Designing a minibinder against a bacterial type II secretion system protein E domain-containing protein

Target sequence: MGIEGFLVSSSLIGVLAQRLVRVICPKCKEPYAPPQELVDKVPFLADTVTYYGTGCDECRGTGYRGRTGIFELMVITDEIRRLVLERASSDKIRQEAVAGGMQILRESGMQKVKEGDTTIEEVLRVTQEGA

Starting binder sequence: NPPYEGYPLDLYILIDKKTGEVSARVVRSETGEVLEIFRVKLPPDGAVEAARELLRQLFEKFPMFSALTLERALAFIRKVLQ

Modelled complex:
Amino acid sequence: MGIEGFLVSSSLIGVLAQRLVRVICPKCKEPYAPPQELVDKVPFLADTVTYYGTGCDECRGTGYRGRTGIFELMVITDEIRRLVLERASSDKIRQEAVAGGMQILRESGMQKVKEGDTTIEEVLRVTQEGA
Amino acid sequence: NPPYEGYPLDLYILIDKKTGEVSARVVRSETGEVLEIFRVKLPPDGAVEAARELLRQLFEKFPMFSALTLERALAFIRKVLQ
């Protein structure tokens, strides 16, 4: 269900994927104290202040208000095209795209977390395996 | 229970050089089911304007993607068409 599913056509030159994440409510935004288990999985949490919404009347108790996009943009290079023709795995095609500079959805989402726009939990939820 | 709980829709924008076509596909995140496809053939002159109109029609029908930065999508389309 990712970008790789569209690569059966040899004439594609670009694919953009977008997914939506909720934005932290500015009225109840507070610093987040992540559990160590999460810090182990997401190392930047050790030295970056991140946030969450505690819940208030403005966000109807959810801690979120509004939405923003996270993105994965694949430029279809000759090497990626060759991998498609060779029937390479989705993982190998993705690895080549990342080596060429593609930011995957989760990384795009983590940048929004670092900027204080959304939560780590929201990004993990929408980019979990099988999502 | 609403069927789209938790923002279950994804957007894919595909750019095809042979046909000169840009298509936008709205899909159900969990299944990959294509709910709608928007298409435009890009003229040699005015390709960005045509893509902008396609995205406008998309956002009119699927306003949840209005959080999508229109200029981000257009910048990508412009980049890959170069």

None of these binders has been made or tested, so every structure and binding effect is a computed prediction.

Trial 1. Is the I13Y variant predicted to be better than, worse than or tied with the reference, meaning the best design so far? Result: Worse. Binder Ile13, in the first strand, rests against target Leu16 and pairs with it through the backbone. Tyr13 pairs with target Ile13 and Gly14 instead. The strand slips by two residues, and binder Asp10 loses its salt bridge to target Arg19. The bulky ring may not fit where isoleucine sits.

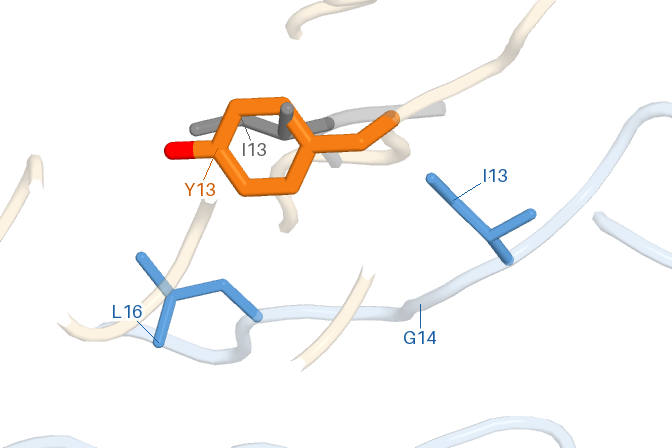
I13Y near target Ile13, Gly14 and Leu16, with the old binder overlaid on the new pose, the old side chain gray, the new one orange and target residues blue. Dashes in these pictures mark polar contacts in a single prediction; the description keeps to bonds found in a majority of the models.

Trial 2. Is the L11S/T31P/F76Y variant expected to keep, gain or lose binding? Result: Likely to lose a great deal, with no reliable pose to inspect. In the reference, binder Leu11 pairs with the backbone of target Gln18, and loop residue Thr31 makes no lasting contact. Binder Phe76, on the second helix, covers target Gly14, Val15, Leu16, Leu73 and Met74. Added polarity could disturb packing and proline could strain the loop, but these effects cannot be separated.

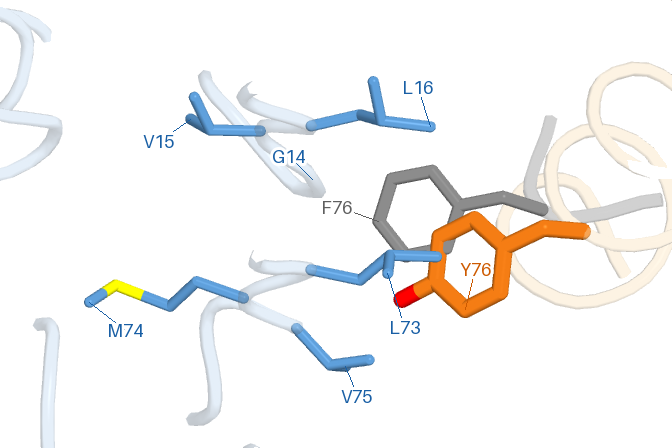
F76Y overlaid on the reference's pose, with target Gly14, Val15, Leu16, Leu73, Met74 and Val75.

Trial 3. Does L14E help or hurt predicted binding? Result: Neither. Binder Leu14, in the first strand, lies against target Phe6 and Val15, whereas Glu14 lies against target Ser11 and Leu12. The strand slips much as in trial 1, with binder Leu9 and Leu11 now pairing with target Gln18 and Leu16. The shift may spare the charged group a hydrophobic setting, and the tie suggests that slipping need not be costly.

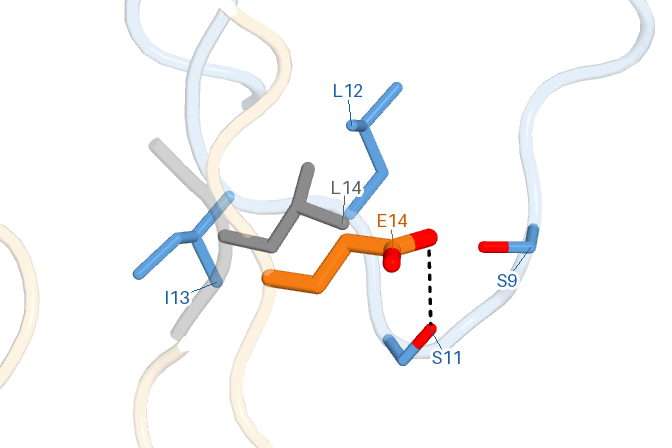
L14E with the old binder overlaid on the new pose, beside target Ser9, Ser11, Leu12 and Ile13.

Trial 4. Where does L11K land relative to the reference in predicted binding? Result: Below it. Binder Lys11 keeps leucine's backbone hydrogen bond to target Gln18. Elsewhere, binder Tyr12 loses its hydrogen bond to the backbone of target Met1, and binder Arg25 comes off target Phe6. Since the pairing survives, the side chain is the likely cause, perhaps because a nonpolar residue seats this strand better.

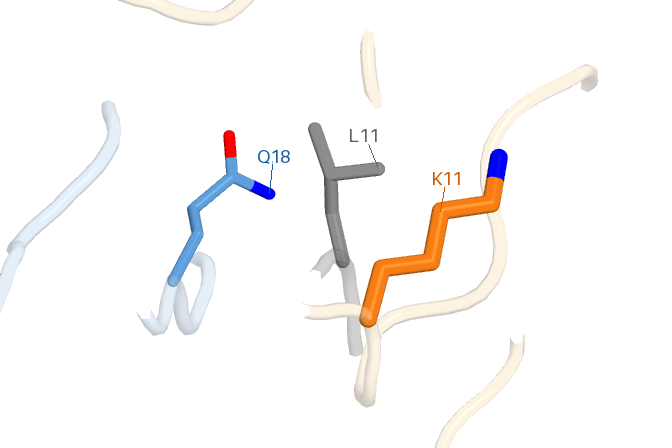
L11K beside target Gln18.

Trial 5. Does K18E give a stronger binder, a weaker binder or no difference in the prediction? Result: A stronger binder, which becomes the reference. Binder residue 18, in the loop after the first strand, touches target Ser11 as either lysine or glutamate. Neighboring Lys17 no longer sits close to the like charge of target Arg81. Reduced repulsion is a plausible reason, although that close approach also disappears in trial 4 with no net benefit.

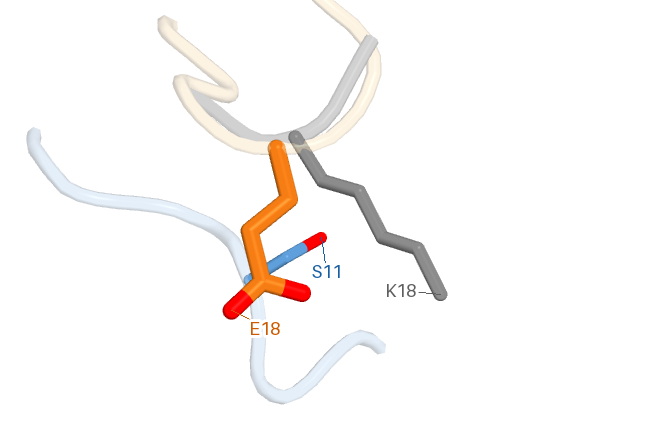
K18E beside target Ser11.

Trial 6. True or false: I13V/F65Q/A73R strengthens predicted binding. Result: False; it gets much weaker, and no dependable pose emerges. In the reference, binder Ile13 lies on target Leu16, loop residue Phe65 lies on target Gln18 and Leu20, and binder Ala73 grazes target Leu16 from the second helix. The changes shorten one hydrophobic side chain, make another polar and put a long, charged one near a leucine. Any of them could be responsible.

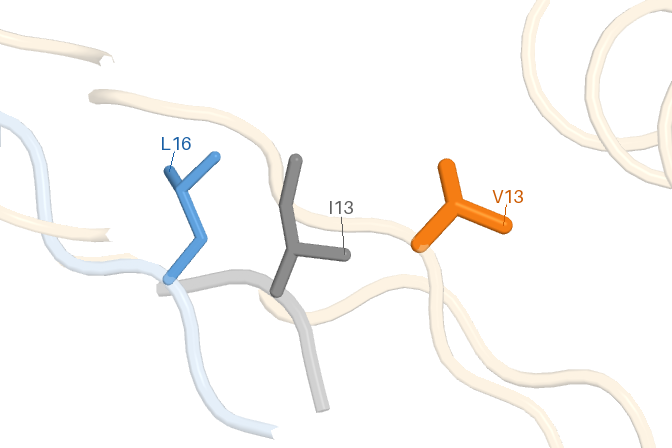
I13V overlaid on the reference's pose, with target Leu16.

Trial 7. Which tag does the prediction give Y12F: better, worse or tie? Result: Tie. Binder Tyr12, in the first strand, hydrogen-bonds to the backbone of target Met1 and presses against target Ile3, Phe6 and Ala17. Phenylalanine lacks the hydroxyl and loses the bond and the Ile3 contact, but stays on Phe6 and Ala17. The ring seems to supply most of what this position contributes.

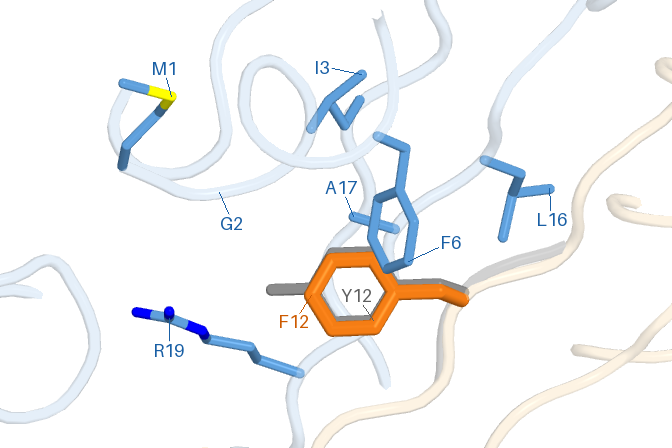
Y12F among target Met1, Gly2, Ile3, Phe6, Leu16, Ala17 and Arg19.

Trial 8. Should we expect P8D to keep, gain or lose binding? Result: Likely to gain, and the change joins K18E in the reference. Binder Pro8, in the loop before the first strand, has no consistent target contact. Asp8 forms a salt bridge with target Arg125, and binder Tyr7 gains a backbone hydrogen bond to target Arg67. An acid probably suits this arginine-rich area, and removing proline may also let the loop settle.

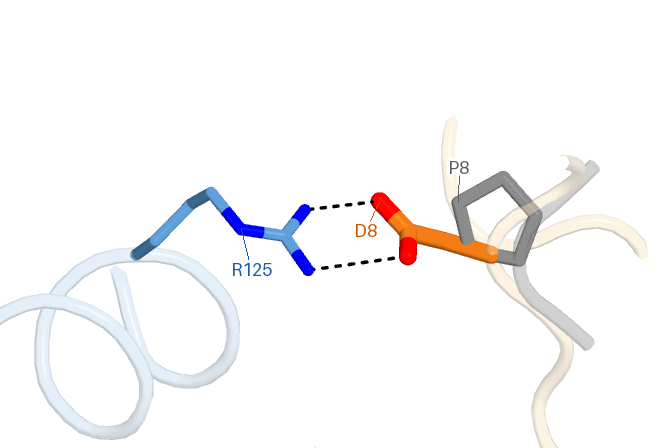
P8D beside target Arg125.

Trial 9. Is V80A predicted to help or hurt? Result: It hurts. Binder residue 80, near the end of the second helix, touches target Ile13 as either valine or alanine. However, binder Phe76 loses contact with target Met74, and the backbone bond from binder Tyr7 to target Arg67 goes. Valine's two extra methyl groups probably fill the space against the target's isoleucine more completely.

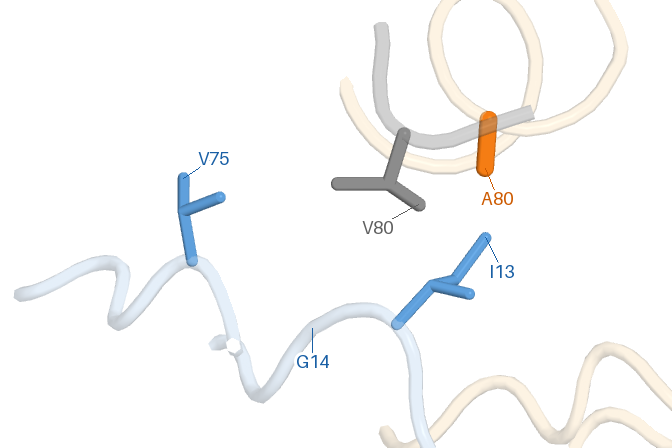
V80A near target Ile13, Gly14 and Val75.

Trial 10. Does the modelled A67D variant land above, below or level with the reference? Result: On par. Binder Ala67, in the loop before the second helix, has no regular partner, while Asp67 hydrogen-bonds to target Thr68. Binder Tyr12 also reaches target Ile3, but Tyr7 loses its backbone bond to target Arg67. The gains and loss may cancel, or the new bond may be worth little more than bonding to water.

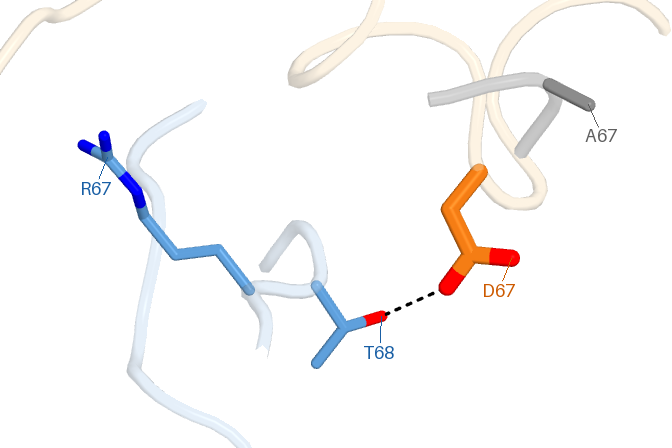
A67D near target Arg67 and Thr68.

Trial 11. Which bin does R25K fall into for predicted binding: stronger, weaker or unchanged? Result: Unchanged. Binder Arg25, in the second strand, leans on target Phe6, which Lys25 only brushes. The bond between binder Tyr7 and target Arg67 is again absent. Arginine's flat end can lie well against an aromatic ring, but that contact appears to add little here.

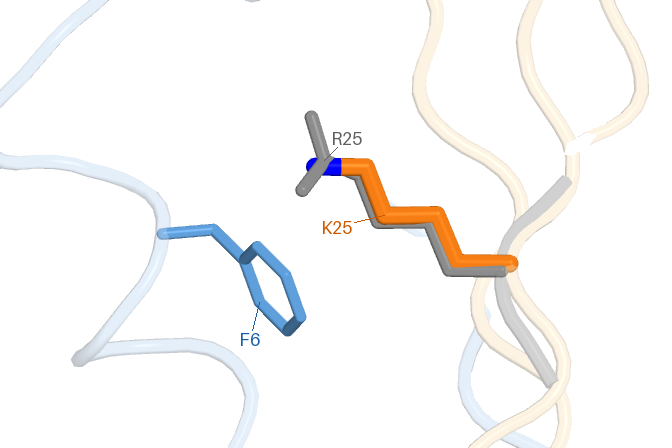
R25K beside target Phe6.

Trial 12. True or false: Y12F/R25K/A67D improves modelled binding. Result: False; it is essentially unchanged. Binder Phe12 gives up the hydrogen bond to target Met1 but now touches Met1, Gly2 and Ile3 as well as Phe6 and Ala17. Binder Lys25 again skims target Phe6, and Asp67 again bonds to target Thr68. Target Gln18 trades its contacts with binder Thr69 for a backbone hydrogen bond involving binder Phe65. These individually neutral changes stay neutral together.

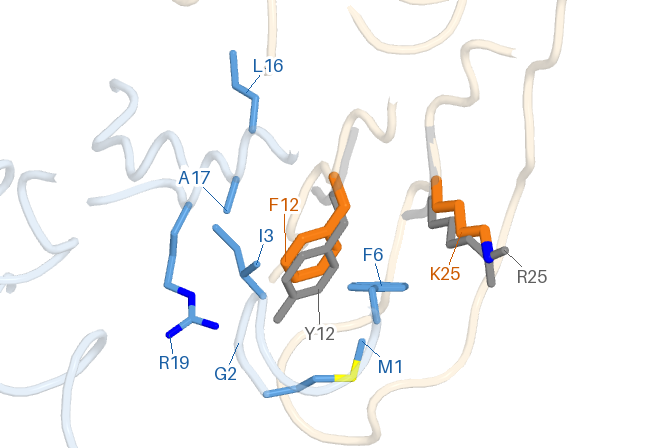
Y12F and R25K with target Met1, Gly2, Ile3, Phe6, Leu16, Ala17 and Arg19.

Trial 13. Is E5R/E18L/F76Y computed to be better, worse or a tie? Result: Worse. In the binder's opening loop, Glu5 is just within reach of target Arg67, while Arg5 finds no stable contact. Binder Leu18 still touches target Ser11 but gives up the charge introduced in trial 5. Binder Tyr76 keeps target Leu16 and Leu73 and loses Gly14, Val15 and Met74. Both the more positive charge and the reduced packing could contribute, and neither is tested alone.

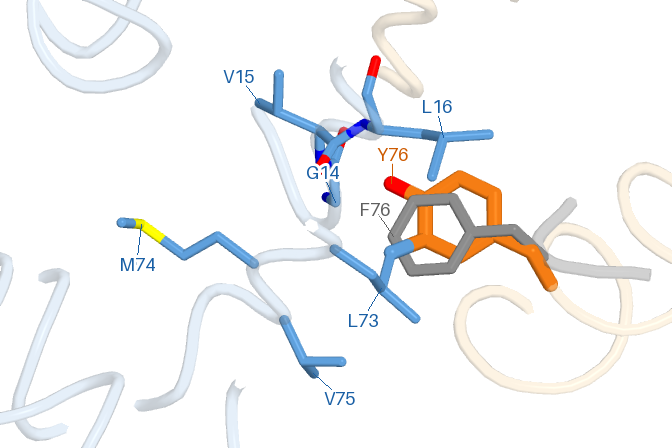
F76Y against target Gly14, Val15, Leu16, Leu73, Met74 and Val75.

Trial 14. Is Y12F alone, now in the reference carrying Asp8, expected to keep, gain or lose binding? Result: Likely to keep it. Binder Phe12 touches target Met1 without hydrogen bonding and stays on Phe6 and Ala17. Binder Asp10 no longer lies against target Arg19, with no evident cost. As in trial 7, the hydroxyl looks dispensable.

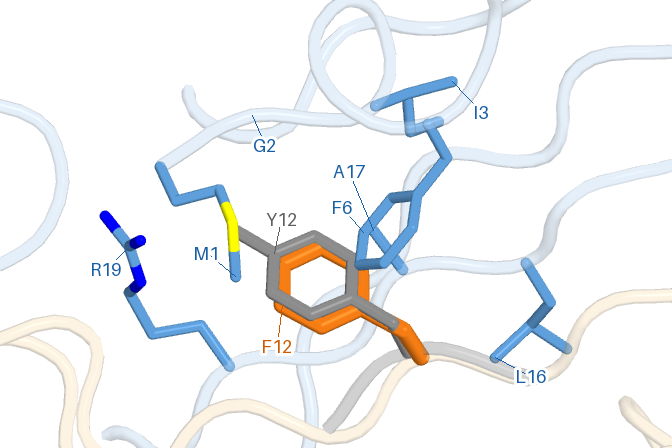
Y12F with target Met1, Gly2, Ile3, Phe6, Leu16, Ala17 and Arg19.

Trial 15. In the prediction, does L14M/L68D/F76D help or hurt? Result: Neither. Binder Met14 keeps leucine's contacts with target Phe6 and Val15 but not Leu12. Binder loop residue 68 leaves target Phe71 and, as aspartate, forms a hydrogen bond to target Thr68 and a salt bridge to Lys112. Binder Asp76 retains only target Leu16 and Leu73 from phenylalanine's broad patch. The new polar bonds may offset lost packing, so the tie does not show that F76D alone is harmless.

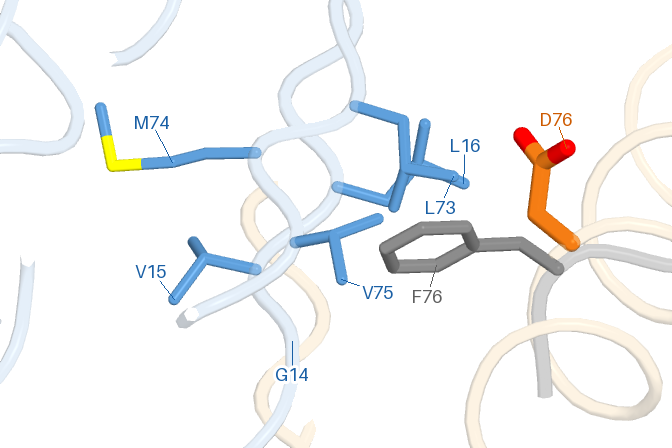
F76D against target Gly14, Val15, Leu16, Leu73, Met74 and Val75.

Trial 16. Where does the prediction place V80S relative to the reference? Result: Below it. Binder Ser80 still touches target Ile13, but binder Phe76 loses target Met74, as with V80A. Added contacts from binder Tyr12 to target Gly2 and Ile3 do not make up the difference. Both alanine and serine fall short, which suggests that valine's nonpolar bulk matters.

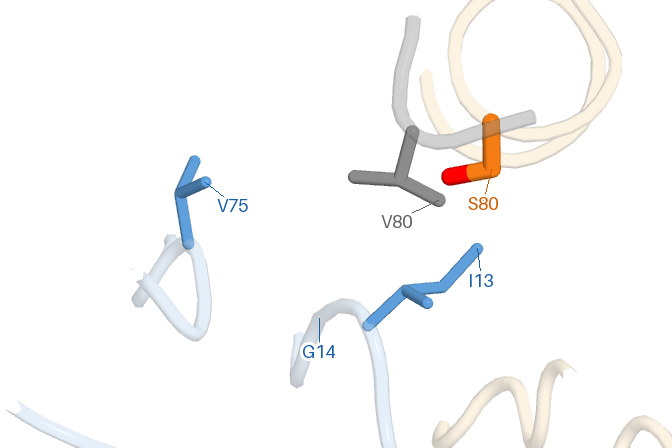
V80S near target Ile13, Gly14 and Val75.

Trial 17. Sort L9M/Y12Q/F65L by predicted effect: stronger binder, weaker binder or no difference? Result: A much weaker binder. Binder Leu9 only grazes target Gln18, Arg19 and Leu20, whereas Met9 pairs with the Gln18 backbone in a shifted pose. Binder Gln12 loses tyrosine's hold on target Met1, Phe6 and Ala17, and residue 65 moves from target Gln18 and Leu20 to Phe71. The salt bridge from binder Asp8 to target Arg125 also breaks. Removing two aromatic rings may unseat the binder, but no single change can be blamed.

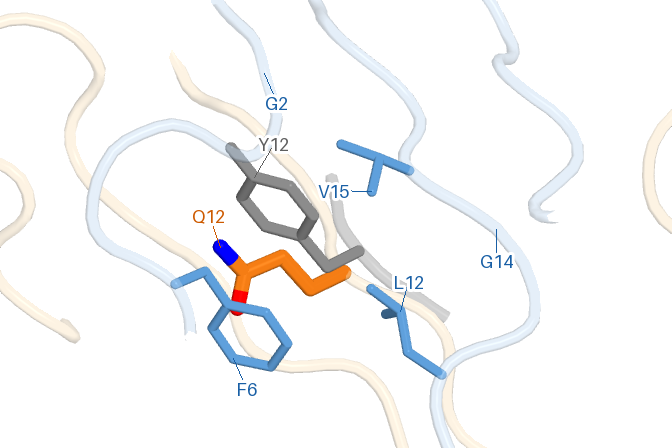
Y12Q with the old binder overlaid on the new pose, near target Gly2, Phe6, Leu12, Gly14 and Val15.

Trial 18. True or false: E5D/Y7E/A47P is predicted to strengthen binding. Result: True, and all three changes are kept. Binder Asp5 loses glutamate's faint contact with target Arg67, while Glu7 keeps tyrosine's backbone hydrogen bond to it. Binder residue 47, in the first helix, has no persistent target contact before or after. Elsewhere, binder Tyr12 gains target Gly2 and Ile3 and Ala67 gains target Phe71, while Thr69 loses target Gln18 and Phe76 loses target Met74. Extra negative charge near the target's arginines may help, but the contacts do not clearly explain the gain.

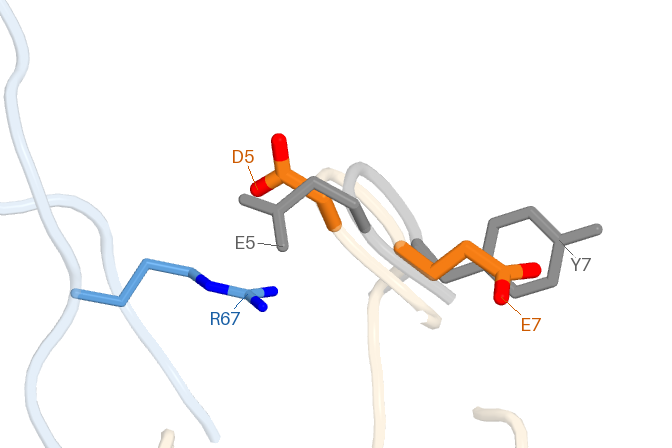
Y7E and E5D near target Arg67.

The best design overall carries E5D/Y7E/P8D/K18E/A47P. It is predicted to bind far better than the starting design, with a confidently modelled interface.

Final binder sequence: NPPYDGEDLDLYILIDKETGEVSARVVRSETGEVLEIFRVKLPPDGPVEAARELLRQLFEKFPMFSALTLERALAFIRKVLQ

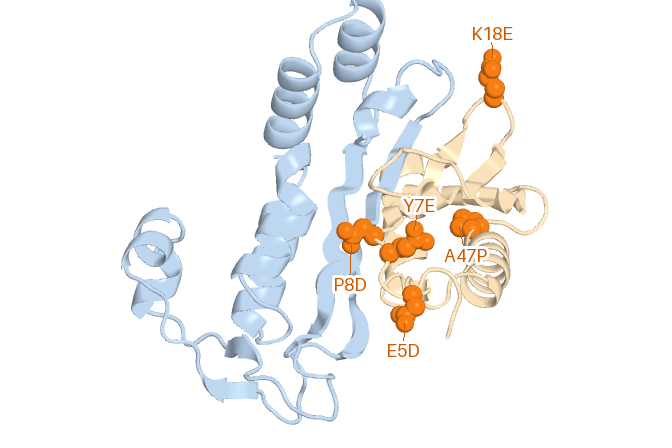
The whole final complex, with the target pale blue, the binder pale orange and the side chains that differ from the start shown as orange spheres.

The predictions favor a binder strand that pairs with the target's backbone, with binder residues 11, 13, 15 and 17 running along target Gln18 to Ser11. Leucine is preferred to lysine at binder position 11, and isoleucine to tyrosine at 13. At 12, tyrosine and phenylalanine serve equally against target Phe6 and Ala17, while positions 14 and 25 tolerate the substitutions tried.

Beside this strand, the models favor valine over smaller residues at binder position 80, against target Ile13. Binder Phe65 covers target Leu20, and Phe76 covers target Leu16 and Leu73. Both are reasonable to keep, though neither is changed alone, and a combination containing Asp76 ties.

In the loops flanking the strand, the predictions favor acids. The clearest cases are binder Asp8, opposite target Arg125, and Glu18 in place of lysine. Binder Asp10 pairs with target Arg19 from the strand itself, and Glu7 has support only as part of a group. The predictions argue against lysine at 11, tyrosine at 13 and shrinking residue 80, and they advise caution with combinations that disturb several hydrophobic positions at once.